# A helical minibinder against bleomycin resistance protein

Target, bleomycin resistance protein from Alphaproteobacteria: MMGREMAKPVIEDAVAIVPVRHITRTMDFYADVLGFERRSVSEDNSFAIAVHGPAAIHFVSCDDDEALGATANNISIYLWVREVDELFGSLKPKLDMLPEGRVRPPFDQPYGMWEFHVKDPDGCLLFFGENCTED

Starting binder, 74 residues: LITLEEVKALARQLKELYAELPNFGGEERRARHRAVVLWGTSLWRKAINDGFTIEEIQAIYQEIHDKVAAEVAQ

Predicted complex (target, then binder):
Amino acid sequence: MMGREMAKPVIEDAVAIVPVRHITRTMDFYADVLGFERRSVSEDNSFAIAVHGPAAIHFVSCDDDEALGATANNISIYLWVREVDELFGSLKPKLDMLPEGRVRPPFDQPYGMWEFHVKDPDGCLLFFGENCTED
Amino acid sequence: LITLEEVKALARQLKELYAELPNFGGEERRARHRAVVLWGTSLWRKAINDGFTIEEIQAIYQEIHDKVAAEVAQ
């Protein structure tokens, strides 16, 4: 058997668990404003999972103000999207109700992505991006 | 704190990396493009954290885009 064709180890996925102040508030935002589905919520509201198609975001409750301050300032999530304009249009009635500065409507980025941005209740900056160049 | 000069320099590097993508194909090109996207989003987040407004960042990105486009056109 040729040892040169041995399977190479691969890391197949990465999962972040995002600390948030309030699981119910977070899940209401992701479901009611961003169109995610509530996949699971623990009975004691200490963790939850929101999904959109194959994508999932995991949340854990946190009552440590210092840790949450670090999250609000340092965590962003890039969401790779098909049909950004259709998605944004479907969310727009709810997005328009958010305070000024929470939403940036779709625009071109110099790296070949068509993006819109939303800041969640804990300050996590979400990038919704679609490849607008041919591969 | 990141300075205006540092933001401009990093935005230039971003555009240069993006401009190299056509030299690659298939999965390597896609992986490199994803890395460029993450560089750009990281710079965006760092600049916001350090006190730049969204308008300032967009203006810097547009300035660098126009400058690189002019260089390619010559």

The target site combines a sheet surface bearing Tyr78, Trp80, Phe107 and Phe127 with a loop carrying Pro110 and Tyr111. The binder lays helix 2 across the sheet, while helices 1 and 3 meet the loop. Helix 3 also reaches target Arg104.

All structures and effects of sequence changes are computed, not measured. Each trial starts from the best design so far and is compared with it, and mutations are kept only when the prediction improves.

## Trial 1

Arg34Ala and Gly40Pro alter helix 2, where Arg34 rests on target Trp80 and Gly40 grazes target Tyr111. The predicted effect on binding is unfavorable. The variant cannot be placed reliably; lost packing or a proline-distorted helix could be responsible.

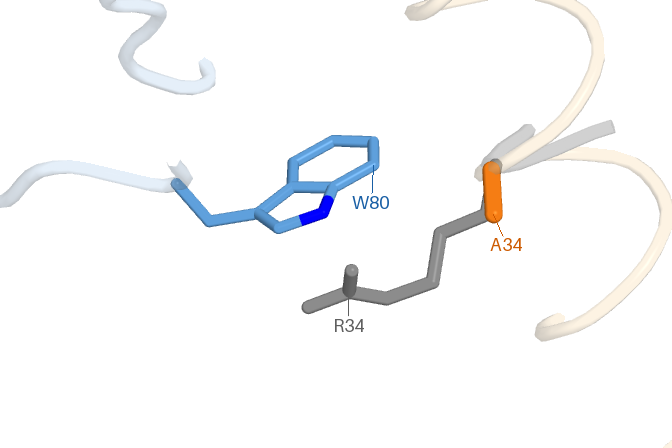
Arg34Ala near target Trp80, overlaid on the earlier pose, with the old side chain gray, the new one orange and the target blue. Here and below, any dashes link polar atoms that lie close in one sampled model; the text goes by what most predictions agree on, which may be fewer bonds.

## Trial 2

Thr41Met replaces a helix 2 residue lying against target Tyr78 and Phe127. Predicted binding is improved, and the mutation is carried forward. Methionine keeps both partners and adds target Ser76, while binder Leu38 meets target Tyr78. The longer, nonpolar side chain probably covers the sheet more fully.

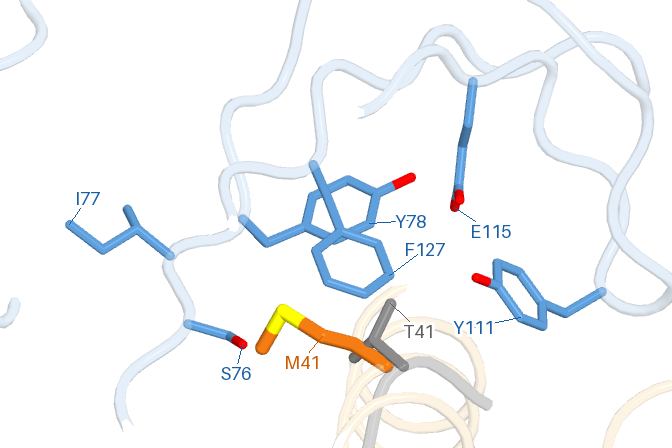
Thr41Met among target Ser76, Ile77, Tyr78 and Phe127.

## Trial 3

His33Gln changes a helix 2 residue hydrogen-bonded to the backbone of target Tyr111, and Glu55Asp shortens a helix 3 residue with no lasting contact. Modeled binding worsens sharply. No dependable pose emerges, but disturbing the histidine's bond is a plausible cause.

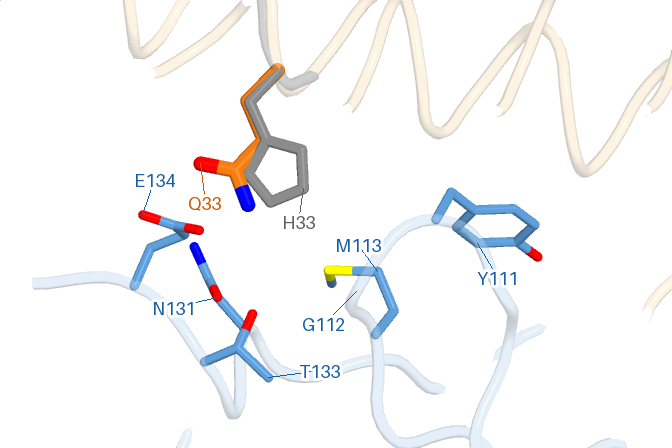
His33Gln beside target Tyr111, Gly112 and Met113.

## Trial 4

Leu14Tyr in helix 1 and Tyr61Ile in helix 3 change residues touching target Tyr111 and Pro110, respectively. The modeled complex is destabilized, and its geometry becomes uncertain. Aromatic rings stack well on proline, so losing Tyr61 may matter, as may crowding at position 14.

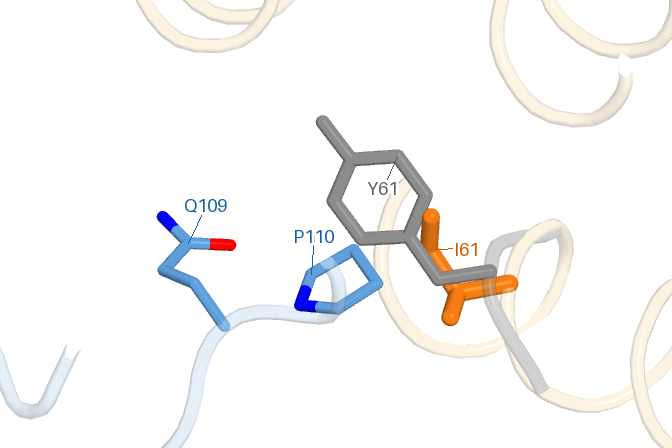
Tyr61Ile near target Gln109 and Pro110, overlaid on the earlier pose.

## Trial 5

Tyr18Ala removes a helix 1 ring that lies against target Tyr111 and Gly112. The variant is predicted to bind far less strongly than the best design so far. Its placement is unresolved, but alanine is presumably too small to cover this turn.

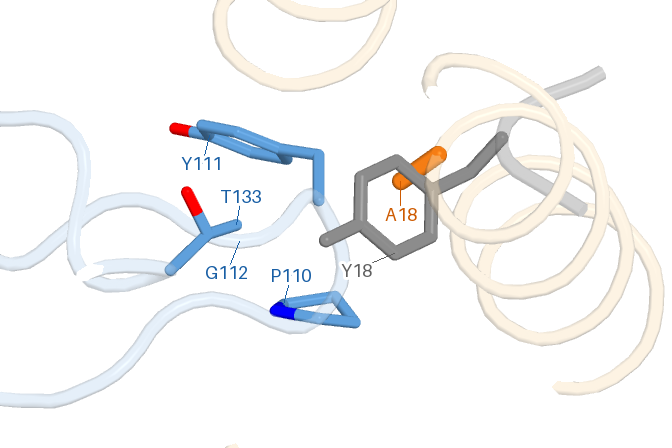
Tyr18Ala beside target Pro110, Tyr111 and Gly112.

## Trial 6

Lys15Phe changes a helix 1 residue that only brushes target Pro110, and Ile54Thr a helix 3 residue resting on target Arg104. With both present, the binder's hold is expected to tighten greatly, and both are kept.

Phe15 covers target Pro110 and Tyr111, while Thr54 scarcely reaches Arg104. Binder Met41, Tyr61 and His65 gain contacts with target Ile77, Tyr111 and Pro110, respectively, although Leu14 eases away from Tyr111. Nonpolar packing around the loop is the likely benefit, but neither mutation is tested alone.

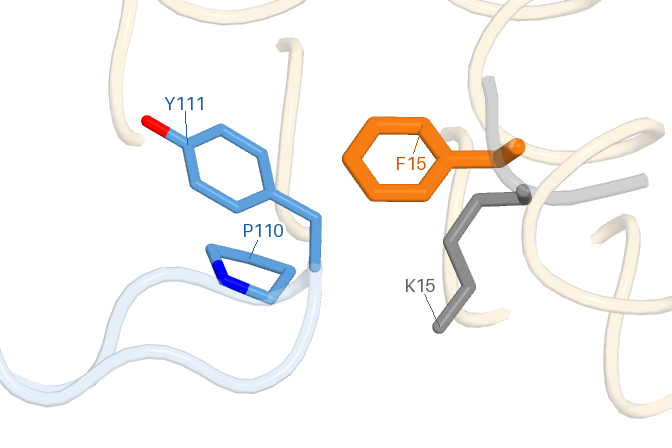
Lys15Phe beside target Pro110 and Tyr111.

## Trial 7

Gln58His and His65Phe alter helix 3. Gln58 hydrogen-bonds to target Arg104 and touches Phe107, while His65 meets target Pro110. The predicted effect is neutral, so neither is kept. These contacts persist, and an added bond from His58 to the backbone of target Asp108 brings no evident gain.

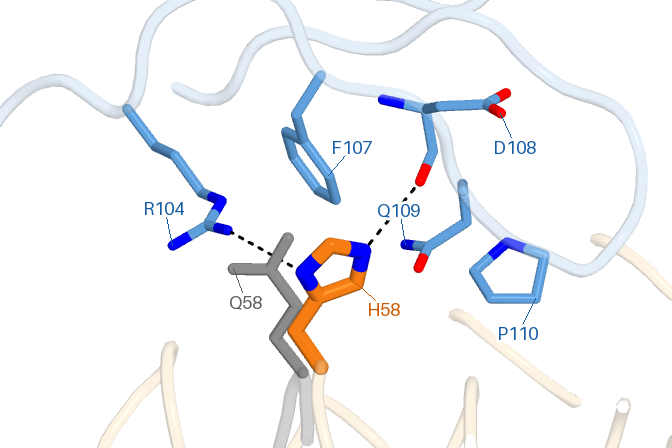
Gln58His near target Arg104, Phe107 and Asp108.

## Trial 8

Val37Ile and Arg45Met alter helix 2. Val37 nestles among target Tyr78, Trp80, Tyr111 and Met113. Arg45 touches target Leu125 and hydrogen-bonds to Ser76 and the backbones of Asn73, Ile75 and Gly123. Predicted binding is greatly reduced.

Ile37 keeps the same neighbors, while Met45 lies against target Asn74, Ile75 and Ser76 without hydrogen bonds. Both the lost polar network and extra bulk at 37 may contribute.

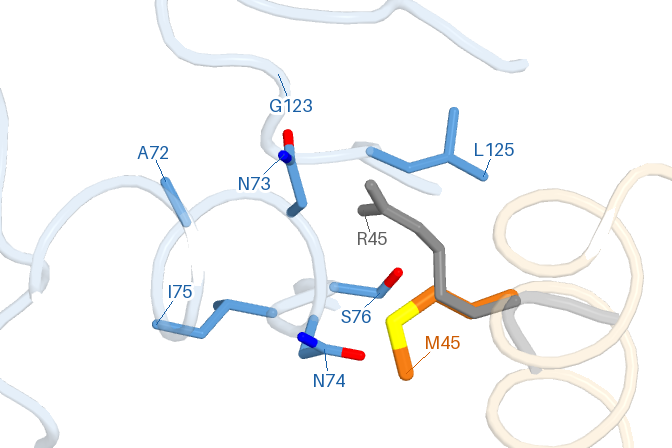
Arg45Met among target Asn73, Ile75, Ser76 and Gly123.

## Trial 9

Leu14Ile changes a residue now grazing target Tyr111, and Val37Met lengthens the side chain in the target's aromatic pocket. Computed binding worsens markedly. Ile14 makes no persistent contact, Met37 retains valine's partners, and binder Met41 loses target Ile77. The larger pocket occupant may be displacing helix 2.

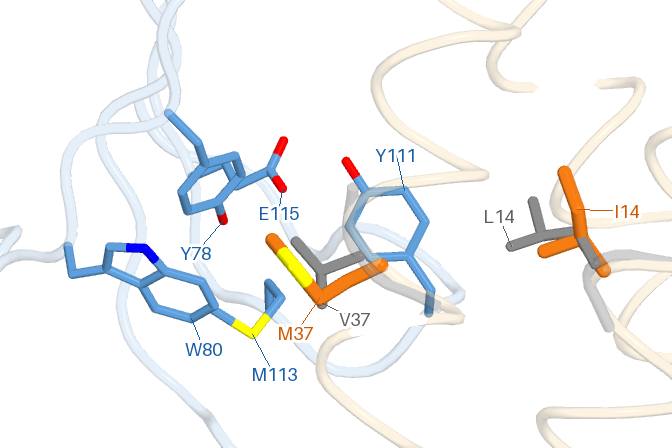
Val37Met and Leu14Ile with target Tyr78, Trp80, Tyr111 and Met113.

## Trial 10

Ile48Glu changes a helix 2 residue with no regular partner, and Thr54Pro one that skims target Arg104. The modeled complex is stabilized, and both are carried forward.

Glu48 forms a salt bridge with target Lys119. Pro54 rests on target Arg104, which now pairs with binder Glu55, and binder Tyr61 reaches target Gln109. Charge pairing probably helps, and proline may suit the start of helix 3, but their contributions cannot be separated.

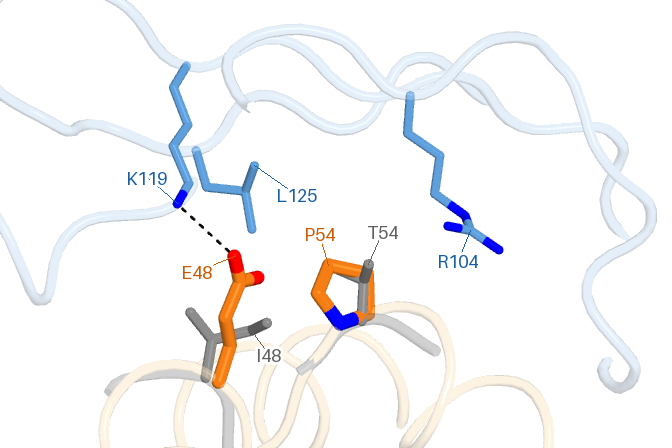
Thr54Pro and Ile48Glu with target Arg104, Lys119 and Leu125.

## Trial 11

Val37Asn alters the occupant of the aromatic pocket, and Gln58Arg a residue touching target Phe107. The variant is predicted to bind much less strongly. Asn37 keeps the pocket contacts, and Arg58 adds target Pro110 and a bond to the Asp108 backbone, but binder Pro54 loses target Arg104. Burying a polar amide among hydrophobic groups is a likely cost.

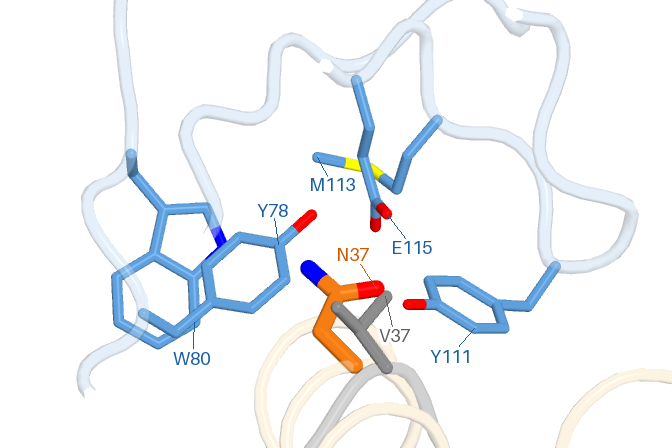
Val37Asn among target Tyr78, Trp80, Tyr111 and Met113.

## Trial 12

Phe15Trp enlarges the ring against target Pro110 and Tyr111. The binder's hold is expected to loosen. Tryptophan keeps both partners, but binder Tyr18 loses target Gly112, and Tyr61 loses target Gln109 and Tyr111. The indole seems too bulky for its neighbors to stay seated.

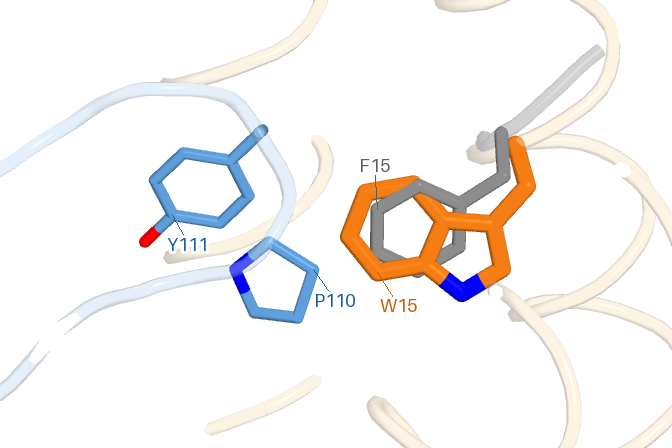
Phe15Trp beside target Pro110 and Tyr111.

## Trial 13

His65Leu replaces another partner of target Pro110. The computed effect is neutral, and histidine stays. Leucine preserves the contact, suggesting that a ring is unnecessary here, though binder Tyr61 loses target Gln109.

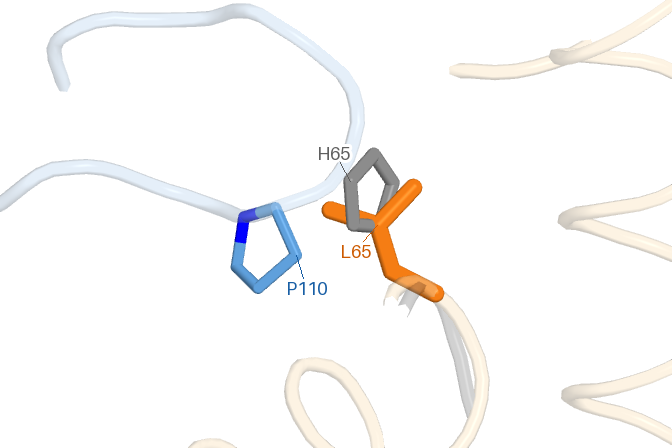
His65Leu beside target Pro110.

## Trial 14

Leu17Ala in helix 1 and Ala69Val in helix 3 change residues without lasting target contacts. Predicted binding is essentially unchanged, and neither is kept. Both remain off the interface, which probably explains the tolerance.

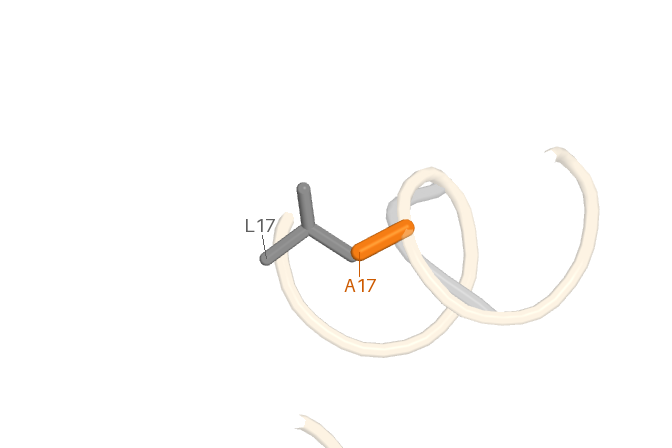
Leu17Ala, with no target residue close enough to show.

## Trial 15

His33Thr replaces the residue bonded to the backbone of target Tyr111, and Val37Tyr puts a ring in the aromatic pocket. Modeled binding worsens greatly. Thr33 loses the bond and merely brushes target Asn131. Tyr37 keeps the pocket contacts, but binder Leu38 loses target Trp80. The missing bond, crowding or both could be responsible.

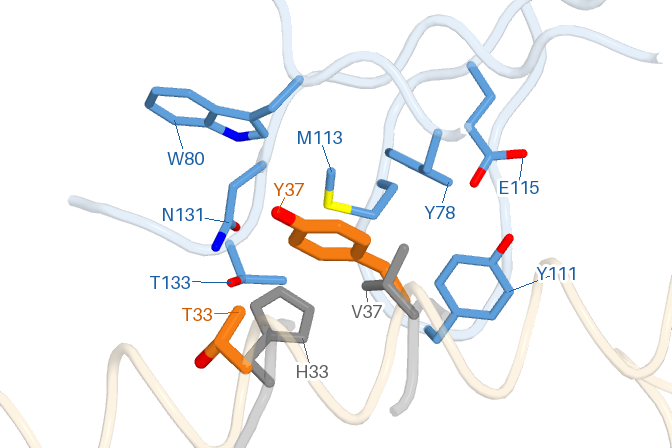
Val37Tyr and His33Thr with target Tyr78, Trp80, Tyr111 and Asn131.

## Trial 16

Arg34Lys and Leu38Phe change helix 2 residues resting on target Trp80, with Leu38 also touching Tyr78. The modeled complex is about as stable as before, and neither is retained. Lys34 still meets Trp80, whereas Phe38 disengages and binder Arg45 loses its bond to target Ser76. The lost contacts appear dispensable.

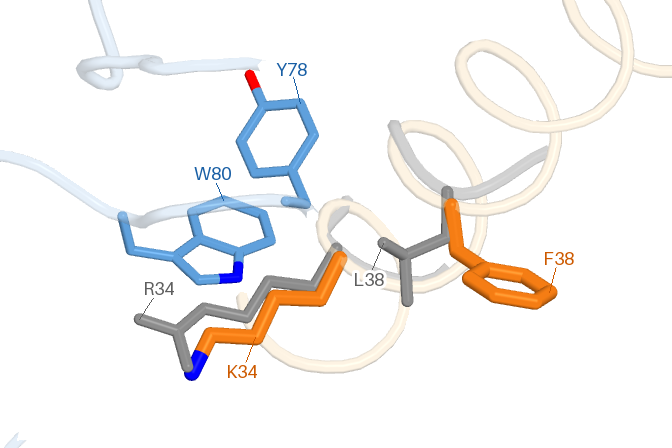
Leu38Phe and Arg34Lys near target Tyr78 and Trp80.

## Trial 17

Arg29Lys changes a helix 2 residue with no stable partner, and Arg45Tyr replaces the arginine bonded to target Asn73, Ile75, Ser76 and Gly123. The variant is predicted to bind far less strongly.

Lys29 just reaches target Glu134. Tyr45 bonds to the backbone of target Asn73, Asn74 and Ile75 but loses Gly123 and Leu125. A phenol probably cannot bridge the two target segments as arginine's guanidinium does.

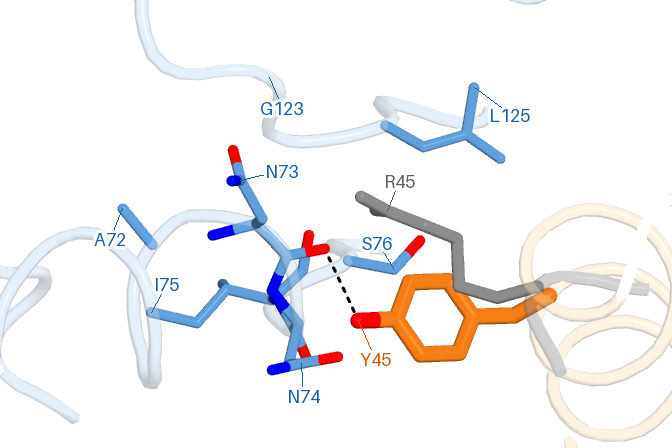
Arg45Tyr among target Asn73, Asn74, Ile75 and Gly123.

## Trial 18

Val37Met lengthens the pocket residue, and Pro54Tyr replaces the proline against target Arg104. The binder's hold is expected to loosen greatly. Met37 keeps valine's neighbors and Tyr54 adds target Phe107, but binder Met41 loses target Ile77, as in trial 9. That repetition points toward a poor fit for methionine at 37.

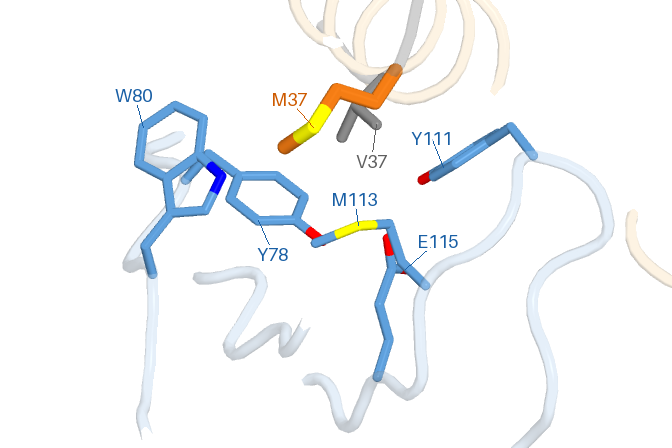
Val37Met among target Tyr78, Trp80, Tyr111 and Met113.

## Trial 19

Phe15Leu changes the residue covering target Pro110 and Tyr111, and Arg34Lys one resting on target Trp80. The predicted effect is neutral, and neither is kept. Both preserve their contacts, and binder Tyr18 adds target Thr133. Leucine apparently offers the loop enough nonpolar surface.

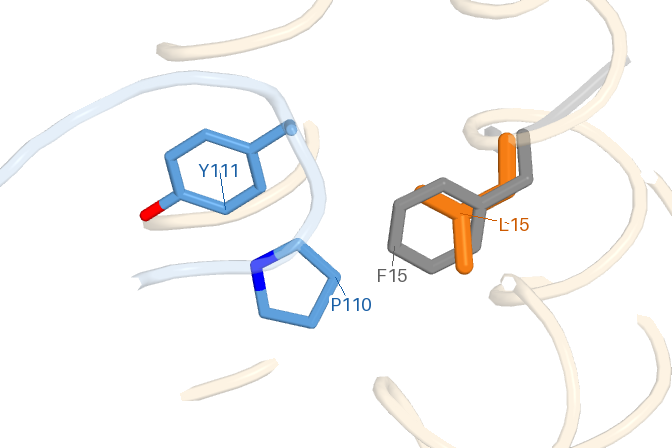
Phe15Leu beside target Pro110 and Tyr111.

## What the target wants from a binder

The best design overall comes from trial 10. It differs from the start by Lys15Phe, Thr41Met, Ile48Glu and Ile54Pro, and its predicted binding is far better, with a confidently modeled interface.

Final binder: LITLEEVKALARQLFELYAELPNFGGEERRARHRAVVLWGMSLWRKAENDGFTPEEIQAIYQEIHDKVAAEVAQ

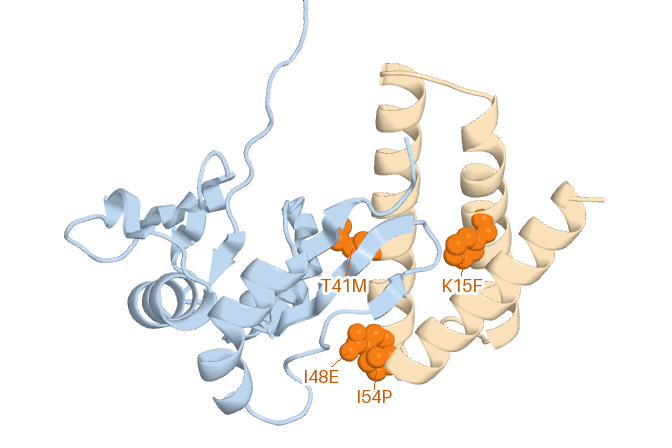
The final complex, with the target pale blue, the binder pale orange and side chains that differ from the start as orange spheres.

Along binder helix 2, the predictions favor a compact, nonpolar valine at 37 in the aromatic pocket and methionine at 41 across the sheet, flanked by His33 and Arg45 bonding to the target backbone. Binder Trp44 lies against target Phe107, Gln109, His117 and Phe127, but is never varied.

Around the target's Pro110 and Tyr111, they favor binder tyrosines at 18 and probably 61, with phenylalanine or leucine at 15. At the edges, the favored design pairs Glu48 with target Lys119, and Pro54 and Glu55 with target Arg104. Binder positions 17, 38, 65 and 69 tolerate the substitutions tried, as 34 tolerates lysine.

The predictions argue directly against alanine at 18 and tryptophan at 15. Every variant replacing His33, Val37 or Arg45 also fares far worse, though always with a second mutation present. Extra bulk or polarity at 37 is best avoided, even when the side chain still touches the same target residues.